The site on this DUF4325 domain-containing protein poses a problem of mixed chemistry. Its mostly helical surface sets leucine, isoleucine, alanine and proline among serines and charged side chains, so a binder has to cover nonpolar surface without stranding polar groups away from water. Every structure here is a computed model of target and binder, and every outcome is a prediction rather than a measurement.

The target sequence is: MFGKNRFLNILRSKKYMKLQLEKFGTTLISRELGSEAYKAFQPTLRELSGNEELEIDFSGVFTLSPSWADEFLSPLFNQIGDRLTLLPSDNLSVQATIKILQEANKCLFKFKLDK

The starting minibinder, 94 residues long, is: SDADAAERAMRRMLARLKLDLAEIHLERLKRELAAAKSGDERTKLRAEIEKTEKKVAKGKKDVAEEEALSARGEVRNDGTDPRAELERFLASAQ

Co-folded model of the target and the binder:
Amino acid sequence: MFGKNRFLNILRSKKYMKLQLEKFGTTLISRELGSEAYKAFQPTLRELSGNEELEIDFSGVFTLSPSWADEFLSPLFNQIGDRLTLLPSDNLSVQATIKILQEANKCLFKFKLDK
Amino acid sequence: SDADAAERAMRRMLARLKLDLAEIHLERLKRELAAAKSGDERTKLRAEIEKTEKKVAKGKKDVAEEEALSARGEVRNDGTDPRAELERFLASAQ
Repeated sequence: MFGKNRFLNILRSKKYMKLQLEKFGTTLISRELGSEAYKAFQPTLRELSGNEELEIDFSGVFTLSPSWADEFLSPLFNQIGDRLTLLPSDNLSVQATIKILQEANKCLFKFKLDK
Repeated sequence: SDADAAERAMRRMLARLKLDLAEIHLERLKRELAAAKSGDERTKLRAEIEKTEKKVAKGKKDVAEEEALSARGEVRNDGTDPRAELERFLASAQ
């Protein structure tokens, strides 16, 4: 009967942590709120061991703007590099935002394949 | 109608994406200028910054206009197709 909470508990892989951006809201468009979210995430990020990867899950997000993502995903990429993995999304705003960040910031994000 | 609401949302999204792109590019150019040592490089960066500042100003006006139209329940009537533009952007450089 227990859903994602049990999944997260069972998912005790020492190799990765998953962050659902929906926890910060479903309309992620304010640069200031993106910066606040990044600061709020720092304690959790400091618990990430040097060999653990961080997966970003965009499910539940209705709108993601480049300004919000630039304050959250860009510095995250700069901080942990290839340990950052983006899960796939069919949301057009997410896809456009990621493309913009890659082109404007030359960030080469790593994507998880749907296997 | 639902179709009008979806088009208004897409137009606001597209305007926001264009503004955000210009602002991100502007921030990067300013960081590059702060680090640049060559006089020629600095001159080029200052020119690009001025050009990009104009794009940011236009982008802010465009976002404000789309938000105002949306608040009035109006859809821009200029023959443009924001979904097609966004889809072309996503398909480019694939």

The binder meets the target with helices 1 and 3, and each design is made from the running best.

The first design combines L17F and E27R on helix 1. Leu17 rests on target Pro66, Ala96 and Ile100, while Glu27 has no lasting partner. Compared with the start, the pair produces much tighter predicted binding, and both mutations are carried forward. Phe17 keeps the leucine's contacts and adds target Ser65 and Ser93, while Arg27 lies against target Arg31 despite their like charges. The broader ring plausibly covers the surface better, but this design cannot apportion the credit.

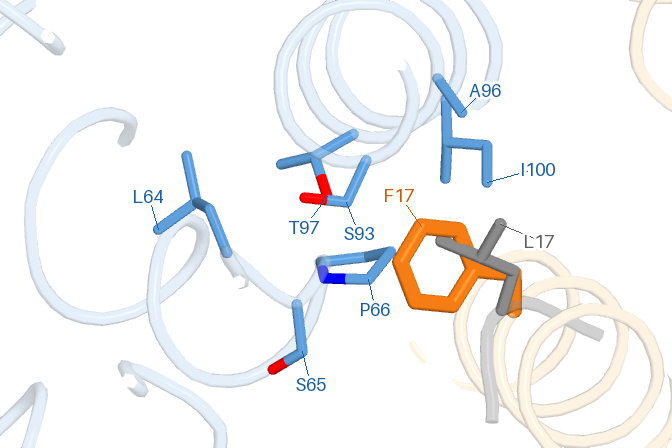
L17F, with the old side chain in gray, the new one in orange and target residues in blue, including Ser65, Pro66, Ser93, Ala96 and Ile100. Dashes in these pictures mark polar contacts in a single prediction; the text follows the consensus of the predictions, so the two can differ.

On helix 3, F89V replaces a ring that touches target Ala96, Lys99 and Ile100, at a position whose backbone hydrogen-bonds to Lys99. Versus the running best, the variant is predicted to be by far the weaker binder. Val89 makes no persistent contact, presumably because it is too short to reach the target helix.

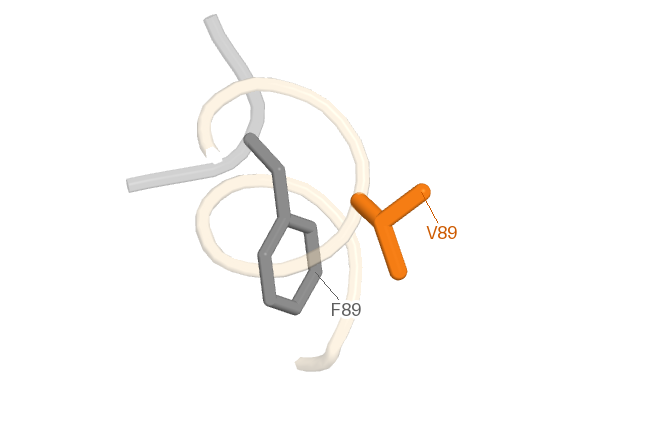
F89V, with the old binder laid onto the new pose and no target residue near enough to draw.

A93I enlarges a binder alanine that only grazes target Lys99. Per the model, binding moves upward, and the mutation is kept. Ile93 lies against target Lys99, Ile100 and Glu103, probably burying the carbon stems of the charged residues along with the isoleucine. Binder Phe89 meanwhile gives up its packing against Ala96 and Lys99.

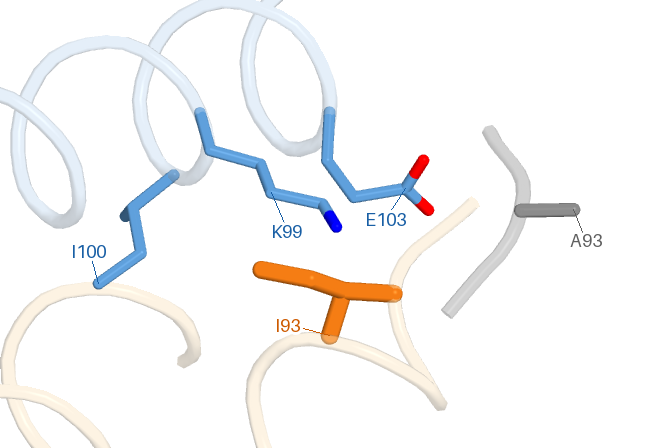
A93I beside target Lys99, Ile100 and Glu103, with the old binder laid onto the new pose.

R31S shortens the binder's own Arg31, which just brushes target Asn105. Compared with the running best, it produces looser predicted binding. Ser31 has no stable partner and nothing else shifts, so the contacts do little to explain the loss.

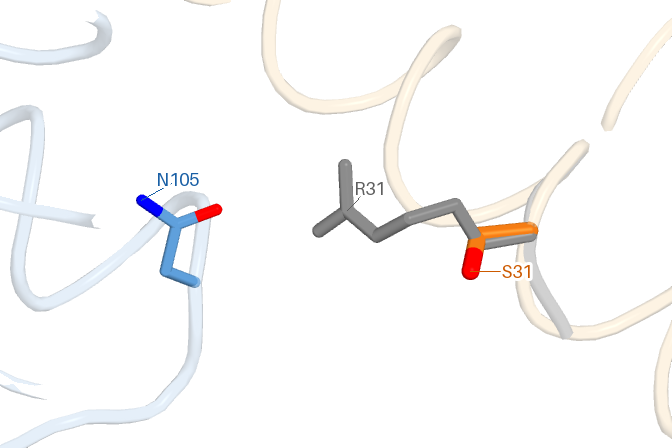
R31S in the binder, near target Asn105.

R83E and L90Q come together on helix 3. Arg83 has no regular contact, whereas Leu90 sits on target Ala96 and hydrogen-bonds through its backbone to Lys99. This variant is expected to be the weaker binder. Glu83 stays clear of the target, Gln90 keeps Ala96 but loses the hydrogen bond, and binder Met13 and Leu86 both leave target Leu92. An amide may suit this nonpolar spot poorly, though the charge reversal could also contribute.

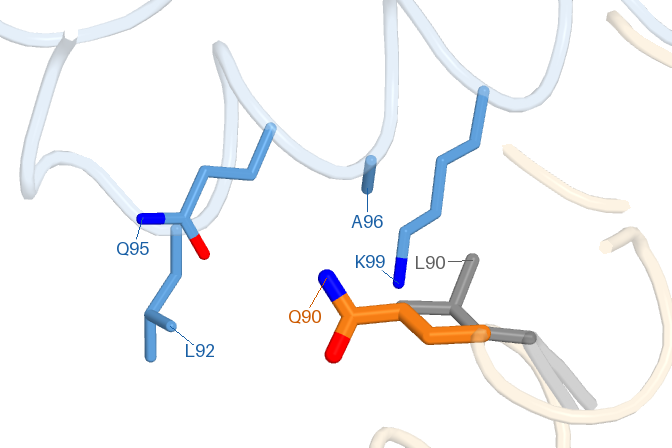
L90Q among target Leu92, Gln95, Ala96 and Lys99.

M13S and I93R alter both contact helices. Met13 covers target Leu92 and Ser93, and binder Ile93 covers target Lys99, Ile100 and Glu103. Modelled binding moves sharply downward. The variant cannot be placed reliably on the target, so there are no new contacts to read. Losing hydrophobic packing on both helices is a reasonable explanation, but neither mutation can be singled out.

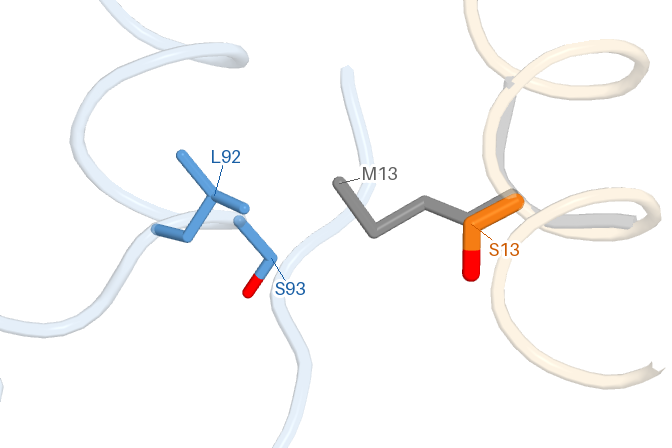
M13S near target Leu92 and Ser93, with the variant laid onto the earlier design's pose.

F17D puts a carboxylate where the binder's ring spans target Ser65, Pro66, Ser93, Ala96 and Ile100. It produces far looser predicted binding than the running best. Asp17 hydrogen-bonds instead to target Ser67 and the backbone of Ser30, and binder Asp20 loses its bond to the Ser67 backbone. The new polar bonds apparently cannot repay the loss of buried nonpolar surface.

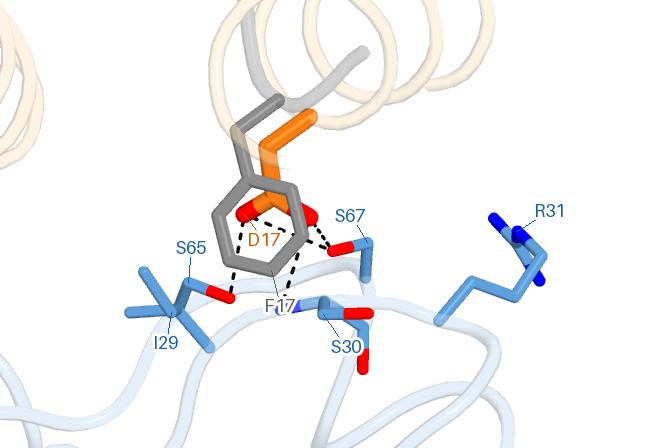
F17D near target Ser30, Arg31, Ser65 and Ser67, with the old binder laid onto the new pose.

A turn along helix 1, L21Y replaces a leucine touching target Ile100 and Ala104. The variant is predicted to be the stronger binder and becomes the running best. Tyr21 holds both contacts and extends to target Glu103, while binder Leu90 now packs against Lys99 and Ile100. The wider coverage seems to outweigh what is lost at target Lys99, namely the Leu90 backbone bond and the contact with Ile93.

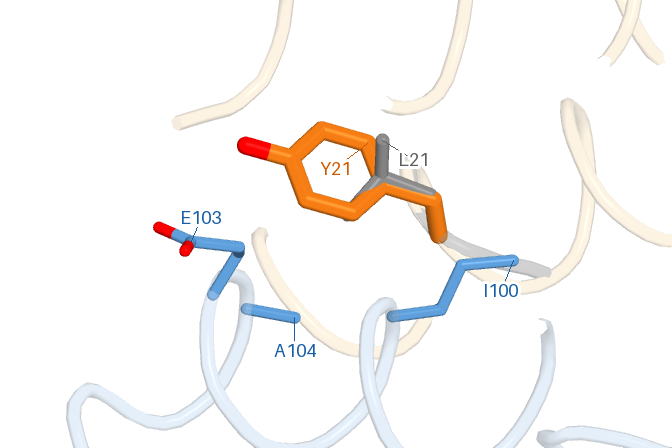
L21Y against target Ile100, Glu103 and Ala104.

The next design pairs R28S with L90A. Arg28 hydrogen-bonds to the backbone of target Ala104 and lies along Asn105 and Lys106, while Leu90 covers target Ala96, Lys99 and Ile100. Per the model, binding falls steeply. Ser28 retains just the backbone bond and Ala90 just Ala96. Binder Met10 and Met13 leave target Leu92, which binder Glu87 now touches. Lost packing is the likely cause, although either truncation could be responsible.

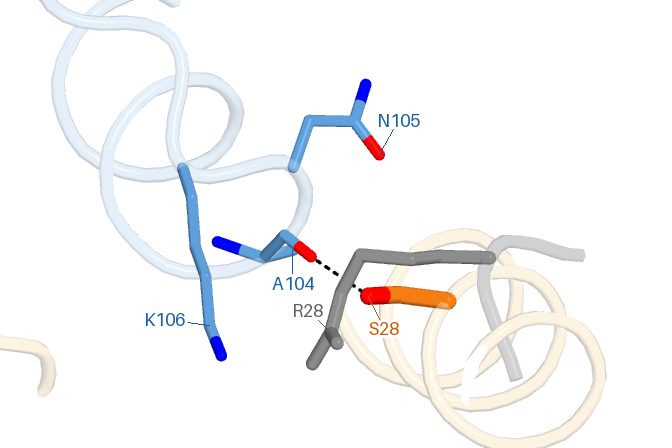
R28S beside target Ala104, Asn105 and Lys106.

R28E, on its own, reverses the charge of that same arginine, which borders target Ala104, Asn105 and the like-charged Lys106. It produces roughly equivalent predicted binding, and Arg28 stays. Glu28 only skims Ala104 and Asn105, but binder Arg27 gains a salt bridge to target Asp70 and a hydrogen bond to Asn105, which may compensate. This tolerance casts suspicion on L90A in the preceding design, without proving the case.

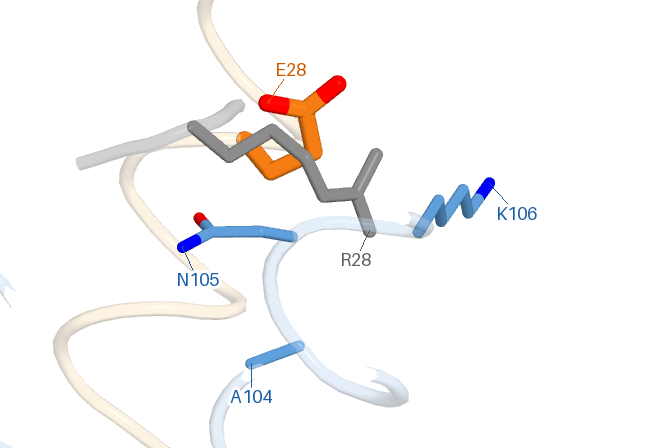
R28E beside target Ala104, Asn105 and Lys106.

I24V and R31K both fall on helix 1, where Ile24 contacts target Pro66, Asp70 and Ala104 and binder Arg31 grazes target Asn105. Versus the running best, the variant is modelled as the weaker binder. Val24 trades Pro66 for target Leu101, Lys31 finds no steady partner, and binder Arg28 loses its bond to the Ala104 backbone. The smaller valine may fit less snugly, but replacing Arg31 was already costly in R31S, so the blame is uncertain.

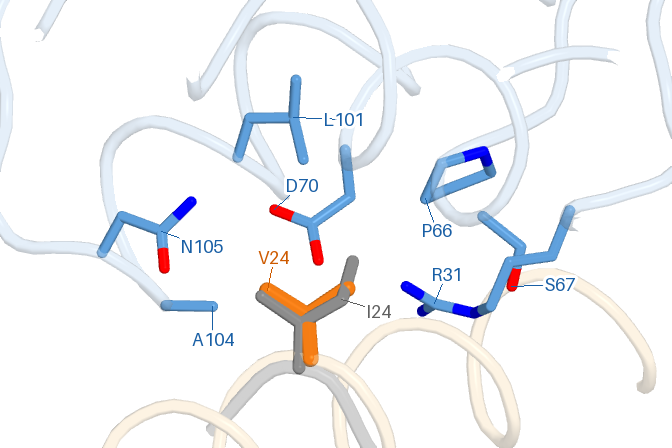
I24V among target residues including Pro66, Asp70, Leu101 and Ala104.

F17L with R27K revisits the first pair of positions. Phe17 spans target Ser65, Pro66, Ser93, Ala96 and Ile100, and Arg27 leans on target Arg31. Computed binding moves downward. Leu17 no longer reaches either serine, while Lys27 forms a salt bridge with target Asp70 and stays near the positive charge of Arg31. Whatever that bridge contributes, it seems too little to offset the other changes.

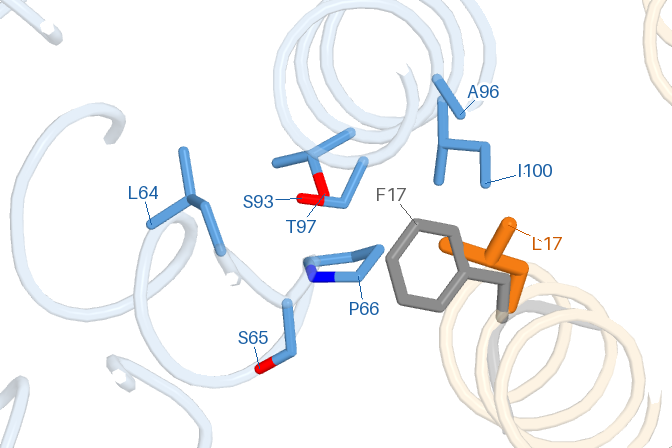
F17L, made together with R27K, near target Ser65, Pro66, Ser93, Ala96 and Ile100.

F17L alone takes the same ring off the same surface, with Arg27 in place. Compared with the running best, it produces looser predicted binding. Leu17 again keeps target Pro66, Ala96 and Ile100 but misses Ser65 and Ser93, and binder Asp20 loses its packing against target Ser67. This isolates a contribution from the phenylalanine and suggests that its breadth matters as well as its hydrophobicity.

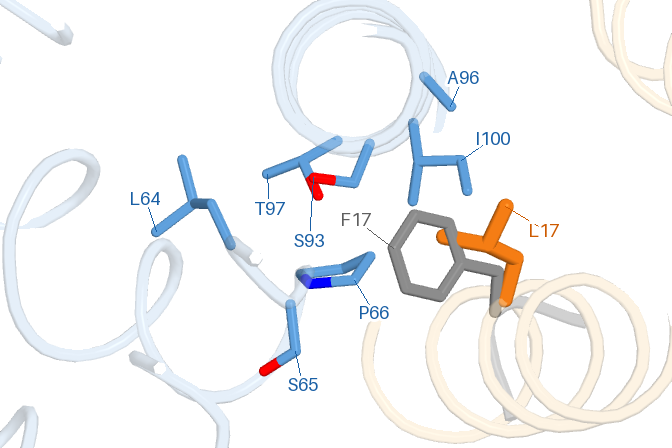
F17L alone, near target Ser65, Pro66, Ser93, Ala96 and Ile100.

R27M and F89K replace the arginine lying on target Arg31 and a ring that by now rests only on target Ile100. The variant is expected to be much the weaker binder. Met27 makes only glancing contact with target Arg31 and Asp70, Lys89 holds on to nothing, and binder Met10 leaves target Leu92. Given F89V, losing the ring is the likelier cause, though R27M may add to it.

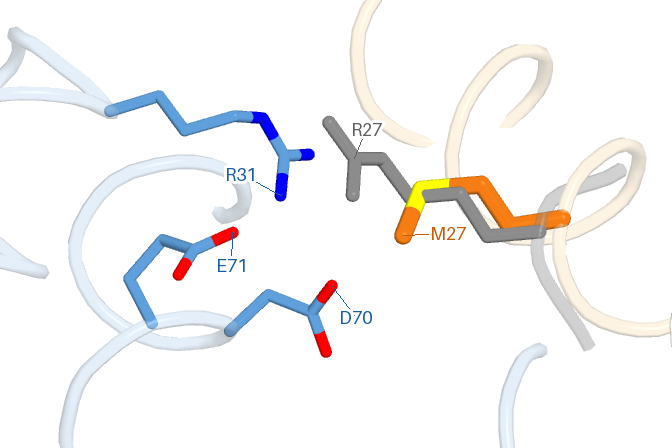
R27M near target Arg31, Asp70 and Glu71.

F89D changes only that ring on target Ile100, this time to a short acid. Per the model, binding moves a long way downward. Asp89 has no lasting contact, and the rest of the interface is unchanged. Since nonpolar valine also fares badly, the position probably needs bulk as well as hydrophobicity. The ring might also brace the binder's own helices, which contacts with the target would not reveal.

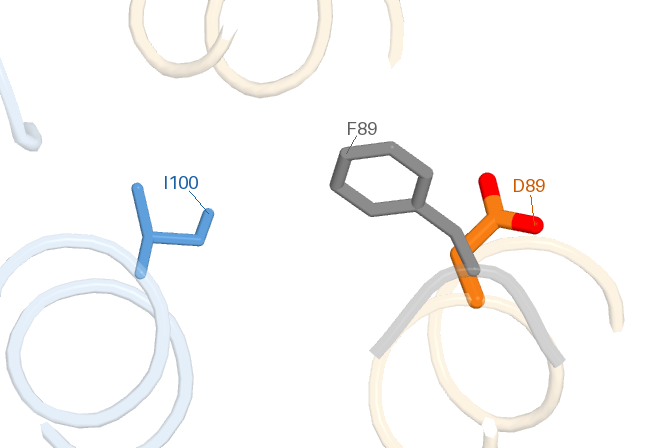
F89D beside target Ile100.

Q94M alters the binder's C-terminal residue, which lies beyond helix 3 and lightly brushes target Lys99 and Glu103. It produces about the same predicted binding and is not carried forward. Met94 does settle against Glu103, but a contact at an exposed, probably mobile chain end may be worth little.

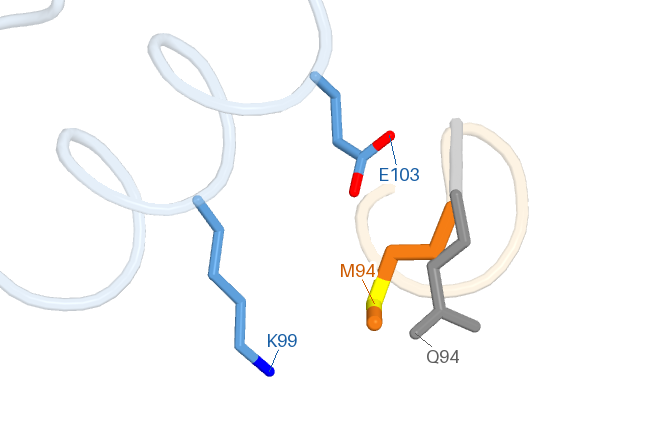
Q94M near target Lys99 and Glu103.

D20P replaces a helix 1 aspartate that sits against target Pro66 and Ser67 and hydrogen-bonds to both the side chain and the backbone of that serine. Versus the running best, the variant is predicted to be a far weaker binder. Pro20 keeps only Pro66. Binder Met10 and Met13 lose target Leu92 and Phe17 loses target Ser65, although Arg27 gains a salt bridge to target Asp70. Proline cannot make the aspartate's hydrogen bonds and tends to distort a helix, and either effect could account for the result.

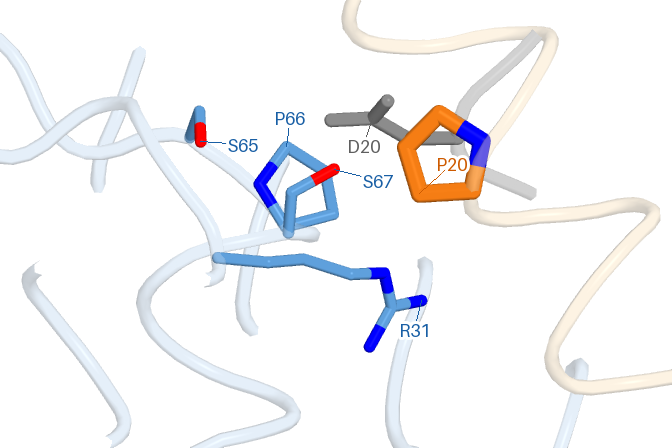
D20P near target Arg31, Ser65, Pro66 and Ser67.

The best design overall carries L17F, L21Y, E27R and A93I. It is predicted to bind far better than the start, through an interface that is modelled with confidence.

Its sequence is: SDADAAERAMRRMLARFKLDYAEIHLRRLKRELAAAKSGDERTKLRAEIEKTEKKVAKGKKDVAEEEALSARGEVRNDGTDPRAELERFLASIQ

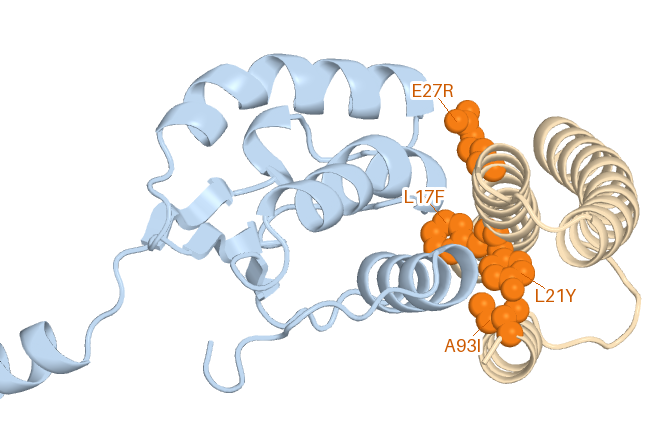
The whole final complex, with the target in pale blue, the binder in pale orange and the side chains that differ from the start as orange spheres.

What the predictions favor against this target is broad nonpolar coverage of Pro66 and the helical face bearing Ala96, Ile100 and Ala104. On binder helix 1, that means phenylalanine at 17 and tyrosine at 21, each preferred to leucine. On helix 3 it means phenylalanine at 89 and isoleucine at 93. Binder Met13, Ile24 and Leu90 also look worth keeping, though their evidence comes only from paired mutations. Among the binder's polar residues, the models favor keeping Asp20, with its hydrogen bonds to target Ser67, and Arg31, for less obvious reasons. Arg27 is never tested alone, while position 28 accepts glutamate and position 94 methionine with little change.

The predictions argue against small or charged replacements for the binder's large hydrophobic side chains, above all at 17 and 89, and against proline at 20. In these models, a new hydrogen bond or salt bridge does not rescue a design that gives up packing at the center of the site.